# Shaping a nanobody against a DUF2922 protein

Target, a DUF2922 domain-containing protein from Eubacteriales: MVEKSLVMGFENELGKKVNVSVKDVIDEVTSDKANEIMDLIVSKKVFKTDGGFLVKKVSCGIVTKETTEISIR

Starting binder, a nanobody (VHH): QLQLVESGGGLVQPGGSLRLSCEASGFTSSIILTYWYRQAPGKQRELVAFITSGGRIDYADSVKGRFTISRDNAKNTVYLQMNSLRPEDTAIYYCVTLVKAGGDYYAYWGKGTPVTVSS

This is the structural model for those sequences.
């Protein structure tokens, strides 16, 4: 089983890394779609973490998890 | 199971109204933000409106005064009331919801609901 997640990385006002993840990405995620949500979060200050607002986009990538089941008796 | 379902789209004449719904089911997490965006064929995505858990609301300039976003917490549903619709509002409308769960942040989006404004 293969699971793909989009992981968007940010930095908050205290310099701590905060990730926002989209699980089970089936369709191709375009750069425009990822940047839209990241820009909204940073520019509009839409929510606050324990370390303040998210102020900087720092990373964006697809994380793939593969699970191969092993039969048990 | 976390799911977002958009509904309420359809065919409407210019000047008409539609109400879109973004229903969140299976959410046991703190919803932080819901927003709507739209995309017409051959055009870039456009942010339409957002509403935060604290009640802060904003709109794109192209829809201000015509569209109203609201939330019914009892139903876990965000609405987009679209009045005075124009042909340029024709697009597929998508909702996106951000949540906090177990110290982590997640985003979910649905498959969209099409809106056509034509005579």
């Amino acid at each position: 089983m293969v699971e793909k997640s989009l992981v968007m990385g940010f930095e908050n006002e205290l310099g701590k890394k905060v990730n926002v993840s989209v699980k089970d990405v089936i369709d191709e995620v375009t750069s425009d779609k990822a940047n839209e949500i990241m820009d909204l979060i940073v520019s509009k200050k839409v929510f606050k973490t324990d370390g303040g607002f998210l102020v900087k986009k720092v990373s964006c990538g697809i994380v793939t998890k593969e699970t191969t089941e092993i039969s048990i008796r | 199971q976390l799911q977002l379902v958009e509904s309420g789209g359809g065919l409407v004449q210019p000047g008409g109204s539609l109400r879109l719904s973004c229903e969140a089911s299976g959410f046991t997490s703190s919803i932080i933000l819901t927003y709507w965006y739209r995309q017409a064929p051959g055009k870039q995505r456009e942010l339409v409106a957002f509403i935060t858990s604290g009640g802060r609301i904003d709109y794109a300039d192209s829809v201000k005064g015509r569209f109203t976003i609201s939330r019914d917490n009892a139903k876990n549903t965000v609405y987009l009331q679209m009045n005075s619709l124009r042909p340029e509002d024709t697009a597929i409308y998508y909702c996106v919801t951000l949540v906090k769960a177990g110290g982590d942040y997640y985003a979910y989006w649905g498959k969209g609901t099409p809106v056509t404004v034509s005579s």

The site on the target has three parts: a strand from Val18 to Lys23, a helix bearing Lys33, Glu36, Ile37, Leu40, Ile41 and Lys44, and a loop that presents Val46 and Phe47. The nanobody's CDR3 forms backbone hydrogen bonds with the strand, CDR1 and CDR2 meet the helix and loop, and framework residues lie against the helix.

Every structure and every verdict on binding here comes from computation, not from experiment. Each design makes one or more swaps in the parent, the best design so far. Numbering runs sequentially along each chain and follows no antibody scheme.

## The hydrophobic patch and the strand edge

Design 1. What happens with Leu33 to Ile, Arg56 to Glu and Leu98 to Met? In the starting binder, Leu33 touches target Val46, Leu98 touches target Phe47, and Arg56 hydrogen-bonds to the backbone of target Lys44 and Lys45.

Result: The modelled interaction gets much weaker, and no reliable binding pose emerges. Glutamate cannot donate hydrogen bonds as arginine does, which is a plausible cause, though the two hydrophobic swaps may contribute.

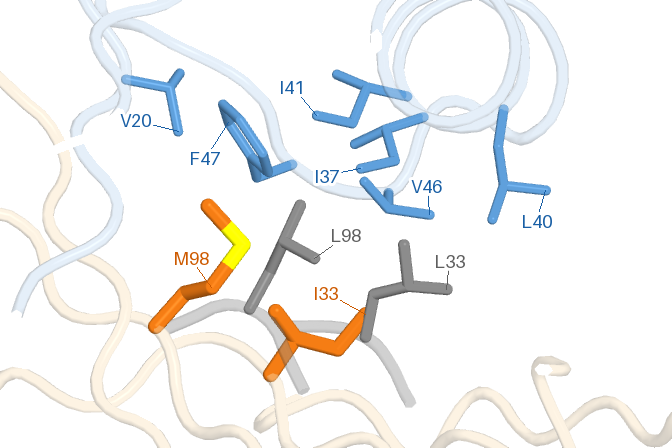
Leu98 to Met and Leu33 to Ile, with old side chains in gray, new ones in orange, and target residues including Val46 and Phe47 in blue. These views use one predicted model apiece and draw its polar contacts as dashes; some don't hold up in repeat predictions, and the text doesn't count them.

Design 2. How does the binder respond to Ile32 to Met, Asp58 to Gln, Tyr105 to Gln and Ala107 to Phe? Ile32 rests on target Phe47, and Asp58 forms a salt bridge with target Lys44. Tyr105 covers target Val18, Val20, Phe47 and Thr49, and both it and Ala107 make backbone hydrogen bonds with target Ser21.

Result: This design comes out far behind in the prediction and cannot be placed with confidence. Glutamine gives up the charge needed for the salt bridge, and phenylalanine may crowd the strand pairing, but neither effect is isolated.

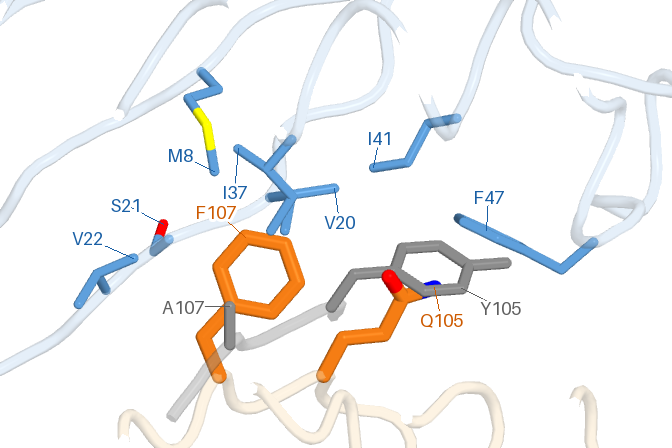
Tyr105 to Gln and Ala107 to Phe, laid onto the parent's pose near target Val20, Ser21, Val22 and Phe47.

Design 3. What does Tyr106 to Pro do alone? This CDR3 tyrosine lies against target Ser21 and Lys23.

Result: The swap is predicted to be severely damaging, leaving no dependable pose. Proline removes the aromatic ring and constrains the backbone between the residues that pair with target Ser21, so it probably distorts that pairing.

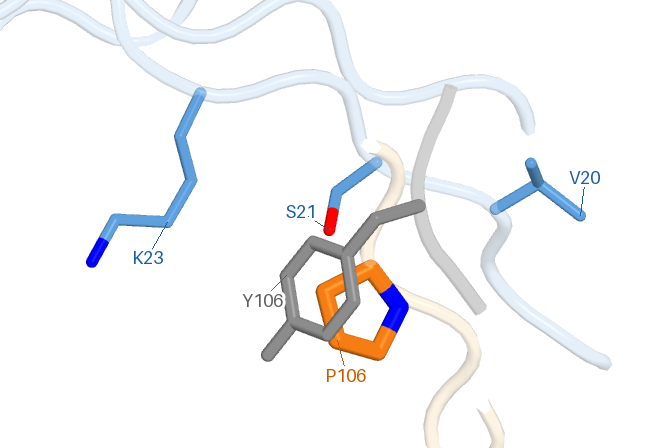
Tyr106 to Pro beside target Val20, Ser21 and Lys23.

Design 4. What follows from Leu33 to Phe, Tyr35 to Trp and Tyr105 to Ser? Leu33 meets target Val46, Tyr35 sits on target Ile37 and Leu40, and Tyr105 spans the target's strand and loop.

Result: The combination is computed to be highly unfavorable, with no settled complex. Two larger CDR1 side chains may compete for space while serine covers less of the target, though the cost cannot be assigned to any one swap.

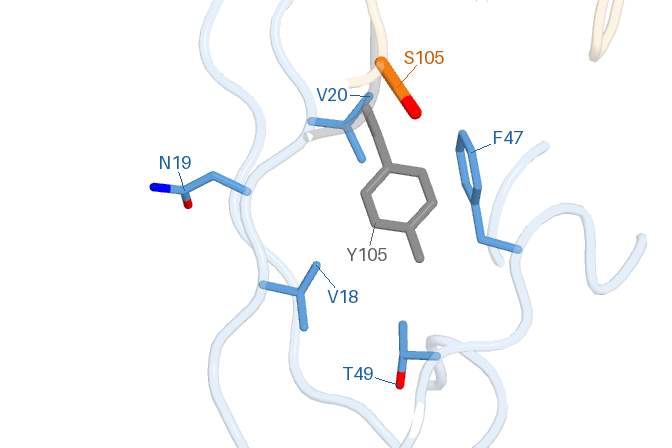
Tyr105 to Ser near target Val18, Val20, Phe47 and Thr49.

## CDR3 and its neighboring loops

Design 5. What is the effect of Tyr105 to Asn by itself? The tyrosine contacts target Val18, Val20, Phe47 and Thr49, and its backbone pairs with target Ser21.

Result: The swap is predicted to be tolerated, with no real gain, so the parent stays. Asn105 keeps the backbone pairing, still touches target Val20 and Phe47, and adds a hydrogen bond to the backbone of target Asn19. Binder Arg45 also reaches target Glu36. These additions may offset the loss of the ring.

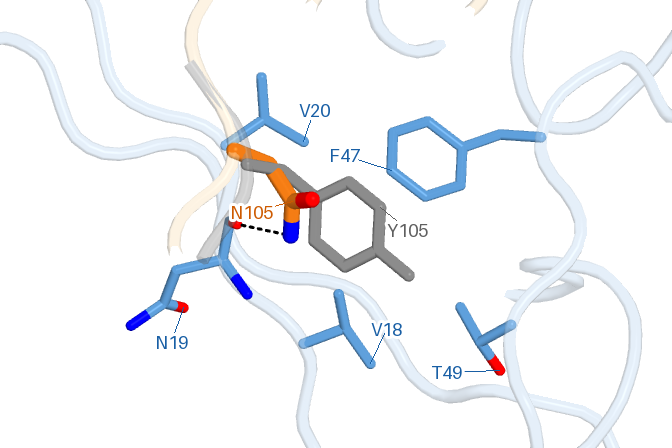
Tyr105 to Asn with target Val18, Asn19, Val20, Phe47 and Thr49.

Design 6. How do Leu33 to Val, Leu98 to Phe, Tyr105 to Phe and Tyr108 to Gly fare together? Leu33 touches target Val46, Leu98 and Tyr105 share target Phe47, and Tyr108 only grazes target Lys23.

Result: They are predicted to weaken binding greatly, and the binder's placement becomes uncertain. Valine may fall short of the target loop, a ring at 98 may not fit, and glycine may loosen CDR3.

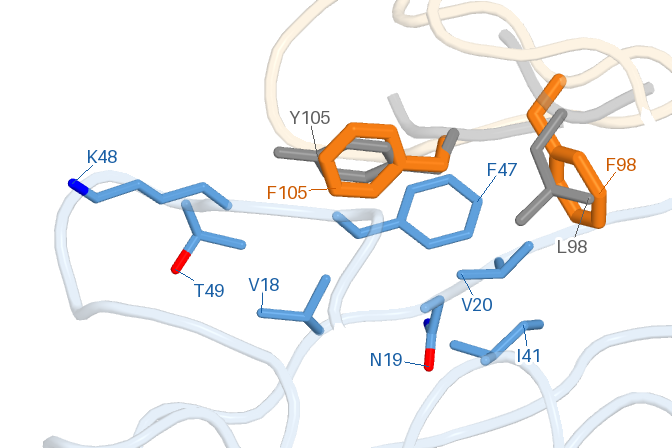
Tyr105 to Phe and Leu98 to Phe among target Val18, Val20, Ile41 and Phe47.

Design 7. What about Ile32 to Asn, Tyr35 to Asn, Tyr105 to Asp and Tyr108 to Phe? Ile32 and Tyr105 both contact target Phe47, Tyr35 leans on target Ile37 and Leu40, and Tyr108 brushes target Lys23.

Result: The design falls far behind in the prediction, without a trustworthy pose. Putting several small polar side chains against hydrophobic surface probably sacrifices packing and buries groups that prefer water.

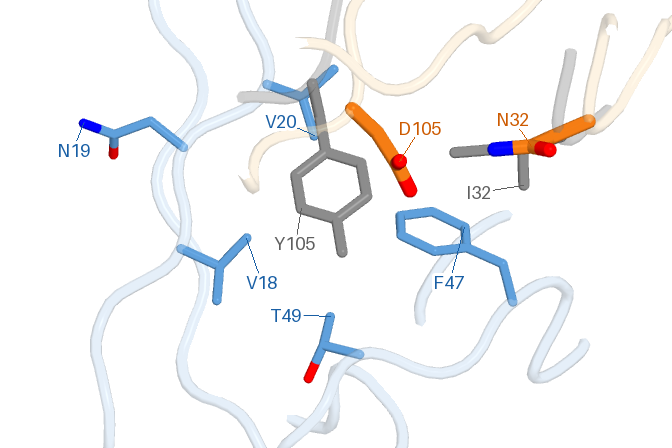
Tyr105 to Asp and Ile32 to Asn, laid onto the parent's pose near target Val18, Val20 and Phe47.

Design 8. What does Val96 to Phe change? This valine, at the base of CDR3, only just reaches target Ile37.

Result: Predicted binding is about the same, and the swap is not kept. Phe96 does settle against target Ile37, so an added contact need not bring a computed advantage.

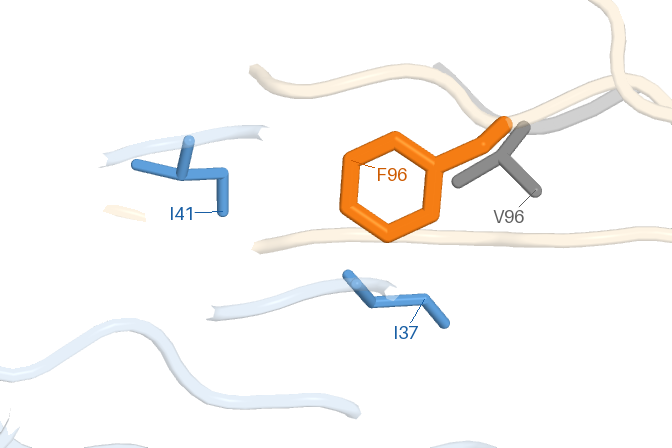
Val96 to Phe beside target Ile37 and Ile41.

Design 9. Where do Phe50 to Met, Arg56 to Lys and Tyr105 to Pro lead? Phe50 lies on target Leu40, Lys44 and Val46, Arg56 bonds to the backbone of target Lys44 and Lys45, and Tyr105 pairs with target Ser21.

Result: The modelled interaction gets far weaker, with no clear docking arrangement. Proline lacks a backbone NH and is a likely obstacle to strand pairing. Losing the ring at 50 and arginine's reach at 56 could add to the harm.

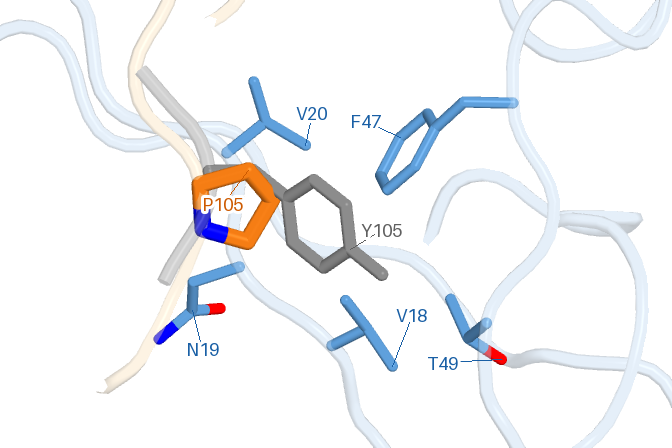
Tyr105 to Pro near target Val18, Val20, Phe47 and Thr49.

Design 10. What comes of Ile32 to Asn, Arg56 to Leu and Tyr108 to Asn? Ile32 contacts target Phe47, Arg56 engages the target backbone at Lys44 and Lys45, and Tyr108 skims target Lys23.

Result: The set is computed to be strongly unfavorable and yields no credible pose. Leucine's side chain cannot form hydrogen bonds, and asparagine is a poor substitute for isoleucine against a ring, so the hold on the target loop may loosen from both sides.

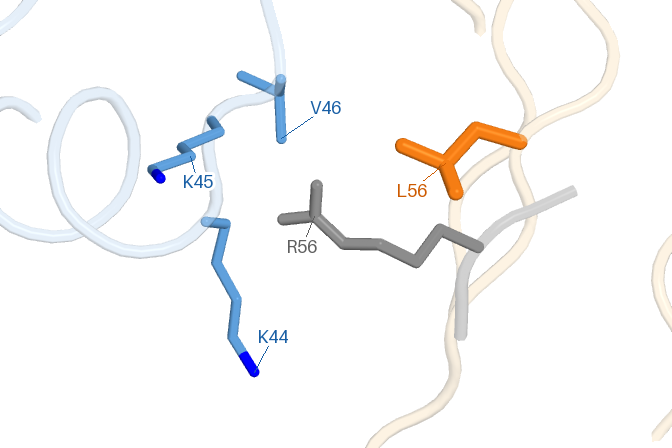
Arg56 to Leu beside target Lys44, Lys45 and Val46.

## Where the target's helix meets its loop

Design 11. How does Leu33 to Phe fare alone? In the parent, still the starting binder, this CDR1 leucine touches target Val46.

Result: The swap is predicted to strengthen binding, and this design becomes the parent. Phe33 keeps target Val46 and extends to target Leu40 and Ile41, while binder Arg45 gains contact with target Glu36. The larger ring probably fills hydrophobic space between helix and loop. Design 4 contained the same swap, which shows how a combination can hide a useful change.

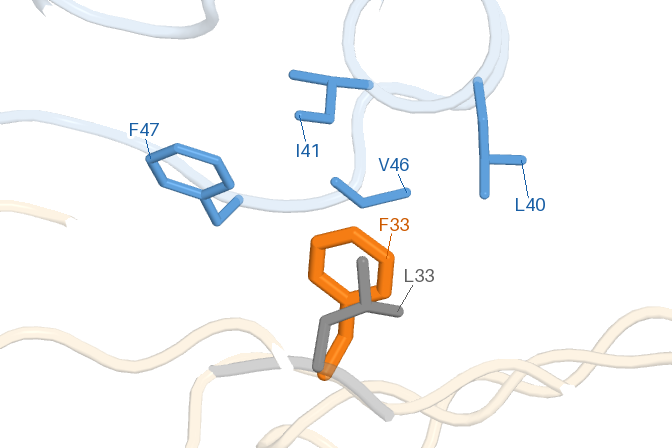
Leu33 to Phe among target Leu40, Ile41, Val46 and Phe47.

Design 12. What does Tyr35 to Trp do on this parent? The tyrosine rests against Ile37 and Leu40 of the target helix.

Result: The modelled interaction gets weaker. Trp35 touches the same residues, but binder Phe50 loses target Leu40 and binder Thr52 loses target Val46. The bulkier ring seems to disturb the fit of nearby CDR2.

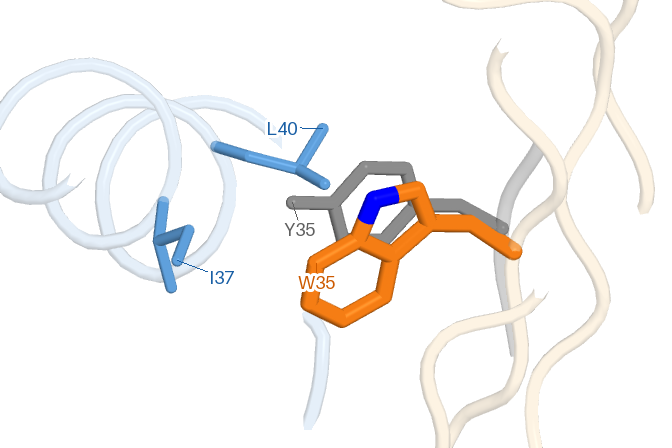
Tyr35 to Trp against target Ile37 and Leu40.

Design 13. What happens with Asp58 to Glu, Leu98 to Arg and Tyr105 to Asp? Asp58 pairs with the charge of target Lys44, while Leu98 and Tyr105 both contact target Val20 and Phe47.

Result: These swaps are predicted to be very damaging, and no convincing complex forms. The likeliest reason is that the new residues at 98 and 105 bring charges onto a hydrophobic patch, where shedding water is costly.

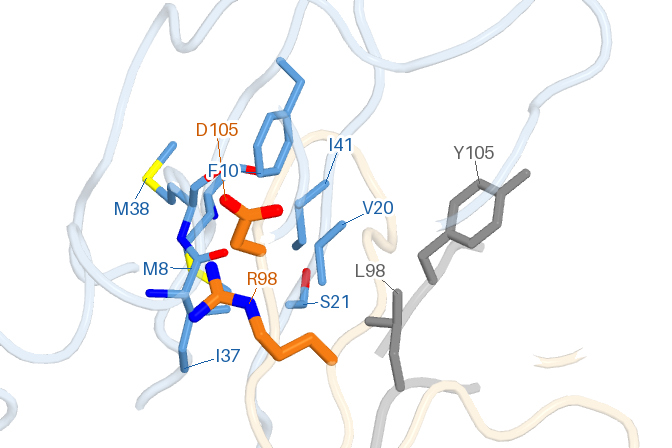
Tyr105 to Asp and Leu98 to Arg, laid onto the parent's pose near target Met8, Val20, Ile37 and Ile41.

Design 14. How do Thr28 to Val, Ile32 to Val and Leu98 to Ile compare with the parent? Thr28 has no lasting target contact, Ile32 touches target Phe47, and Leu98 touches target Val20 and Phe47.

Result: The design comes out ahead in the prediction, and all three swaps pass into the new parent. Val32 and Ile98 keep the earlier contacts, and Ile98 adds target Ile41. However, binder Phe50 leaves target Leu40, and the salt bridge from binder Asp58 to target Lys44 disappears. A better hydrophobic fit may outweigh those losses, though no single swap can take the credit.

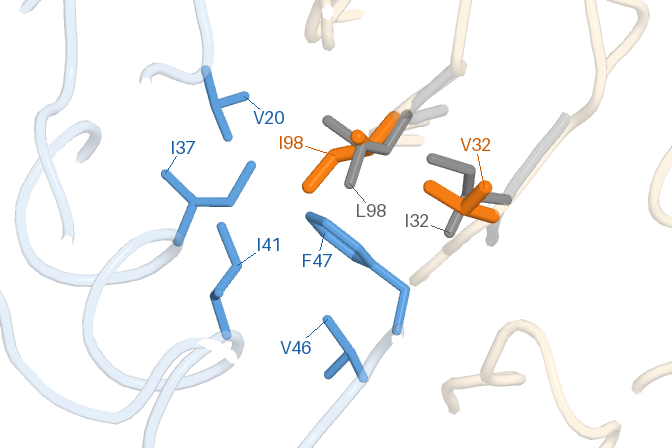
Leu98 to Ile and Ile32 to Val near target Val20, Ile41 and Phe47.

Design 15. What follows from Val28 to Thr, Phe33 to Leu and Ala101 to Glu? Phe33 now sits on target Leu40 and Val46, and the other two make no consistent contact.

Result: The combination is computed to be unfavorable. Leu33 reaches only target Val46, and Glu101 hardly meets target Lys23. Binder Leu47 and Phe50 gain target Lys44 and Val46, respectively, while binder Thr52 and Ile98 lose target Val46 and Val20. Given design 11, removing the ring at 33 is the probable cause.

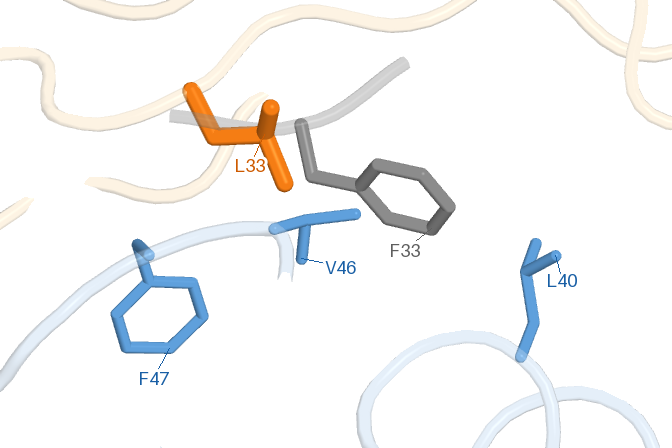
Phe33 to Leu beside target Leu40, Val46 and Phe47.

## The CDR2 rim and the paired strand

Design 16. What is the effect of Ser53 to Asn, Arg56 to Phe, Val96 to Ile and Tyr105 to Ser? Ser53 shares a backbone hydrogen bond with target Val46 and touches target Phe47, and Arg56 bonds to the target backbone at Lys44 and Lys45. Val96 grazes target Ile37, and Tyr105 bridges the target's strand and loop.

Result: Binding is predicted to weaken sharply, with the pose left unresolved. Removing arginine's hydrogen bonds along with tyrosine's broad coverage may undermine CDR2 and CDR3 at once.

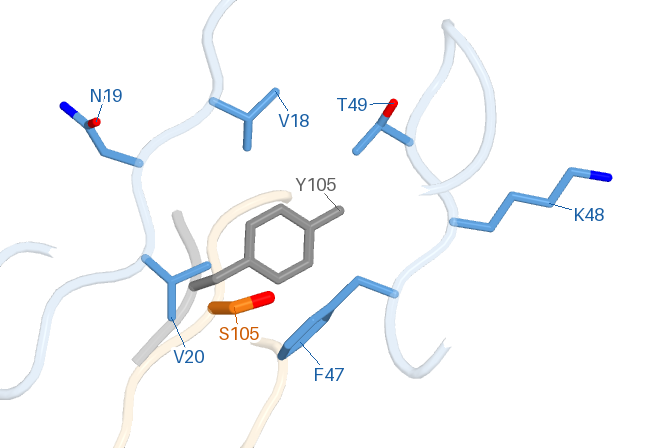
Tyr105 to Ser with target Val18, Val20, Phe47 and Thr49.

Design 17. What about Val28 to Thr, Ser53 to Gly, Ala101 to Glu and Ala107 to Val? Val28 and Ala101 have no stable partner on the target, Ser53 meets target Val46 and Phe47, and Ala107 pairs with the backbone of target Ser21.

Result: The design is about level with the parent in the prediction and is set aside. Glu101 forms a salt bridge with target Lys23, and Val107 preserves the backbone bond. Gly53 loses its hold on the target loop and binder Ile98 loses target Val20, so gains and losses may cancel.

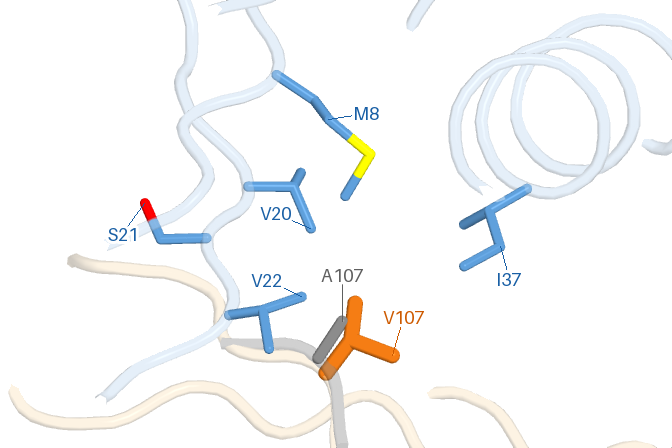
Ala107 to Val near target Met8, Val20, Ser21 and Val22.

Design 18. What does Ala107 to Leu do alone? The alanine's contact is its backbone hydrogen bond with target Ser21.

Result: The modelled interaction is essentially unchanged, and the parent stays. Leu107 retains the bond and adds contact with target Val22. There appears to be room for a longer aliphatic side chain, though filling it is not enough by itself.

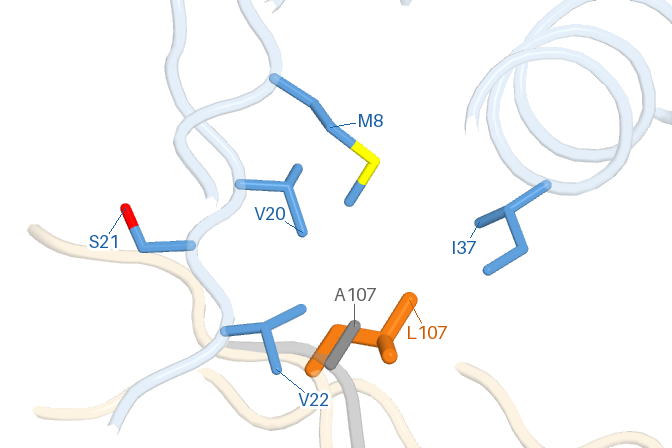
Ala107 to Leu beside target Val20, Ser21, Val22 and Ile37.

Design 19. How do Ser30 to Gly, Asp58 to Glu, Ala101 to Glu and Ala107 to Leu fare together? In this parent the first three make no persistent target contact, and Ala107 pairs with target Ser21.

Result: The set is predicted to be advantageous, and all four swaps are kept. Glu58 forms a salt bridge with target Lys44, perhaps helped by its longer reach, and Glu101 forms one with target Lys23. Leu107 keeps the backbone bond and lies against target Val20 and Val22. Since Leu107 alone is neutral in the prediction, the benefit may come from the charge pairs or from the swaps acting together. The contacts reveal no role for Gly30.

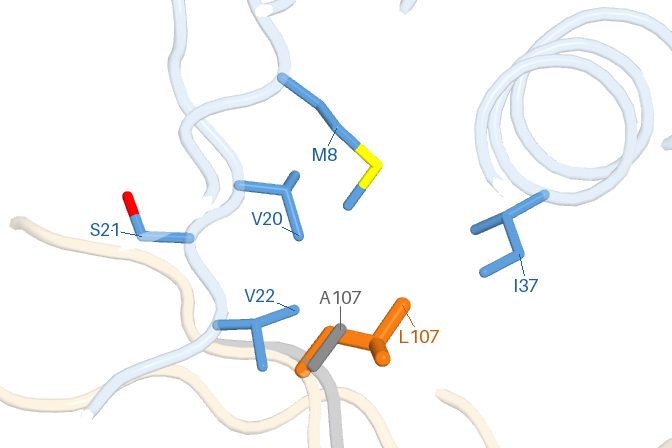
Ala107 to Leu among target Met8, Val20, Ser21 and Val22.

## The whole interface

Design 19 is the best overall and comes out far ahead of the starting binder in the prediction. It carries Thr28 to Val, Ser30 to Gly, Ile32 to Val, Leu33 to Phe, Asp58 to Glu, Leu98 to Ile, Ala101 to Glu and Ala107 to Leu, and its interface is modelled with confidence.

Final sequence: QLQLVESGGGLVQPGGSLRLSCEASGFVSGIVFTYWYRQAPGKQRELVAFITSGGRIEYADSVKGRFTISRDNAKNTVYLQMNSLRPEDTAIYYCVTIVKEGGDYYLYWGKGTPVTVSS

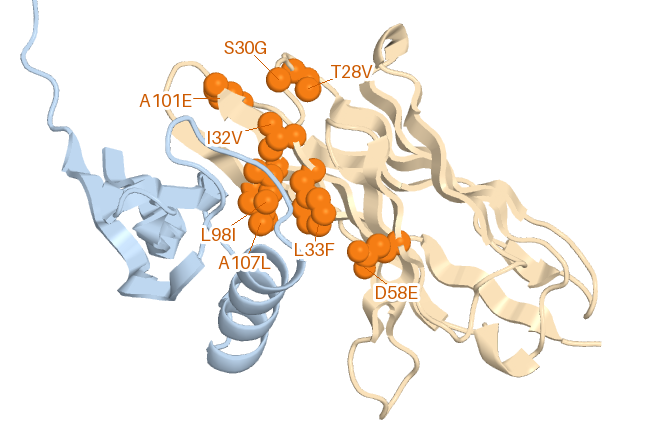
The final complex, with the target in pale blue, the binder in pale orange, and side chains that differ from the start as orange spheres.

What does this target want from a binder? The predictions favor a closely fitted hydrophobic center. Phenylalanine at binder position 33, against target Leu40 and Val46, has the clearest support. Around it, the best design places Val32 on target Phe47, Ile98 among target Val20, Ile41 and Phe47, and Tyr35 on the target helix.

They also favor a CDR3 backbone that pairs with target Ser21 through positions 105 and 107. Tyrosine or asparagine serves at 105, and alanine, valine or leucine at 107. At the rim, the favored design sets Glu58 and Glu101 opposite target Lys44 and Lys23, and keeps Arg56 bonded to the target backbone. Every design replacing Arg56 is computed to be far weaker, although none changes it alone.

The predictions argue against proline at 106 and tryptophan at 35. Less certainly, because the evidence comes from combined swaps, they also disfavor proline at 105 and charges or several small polar side chains in the hydrophobic center.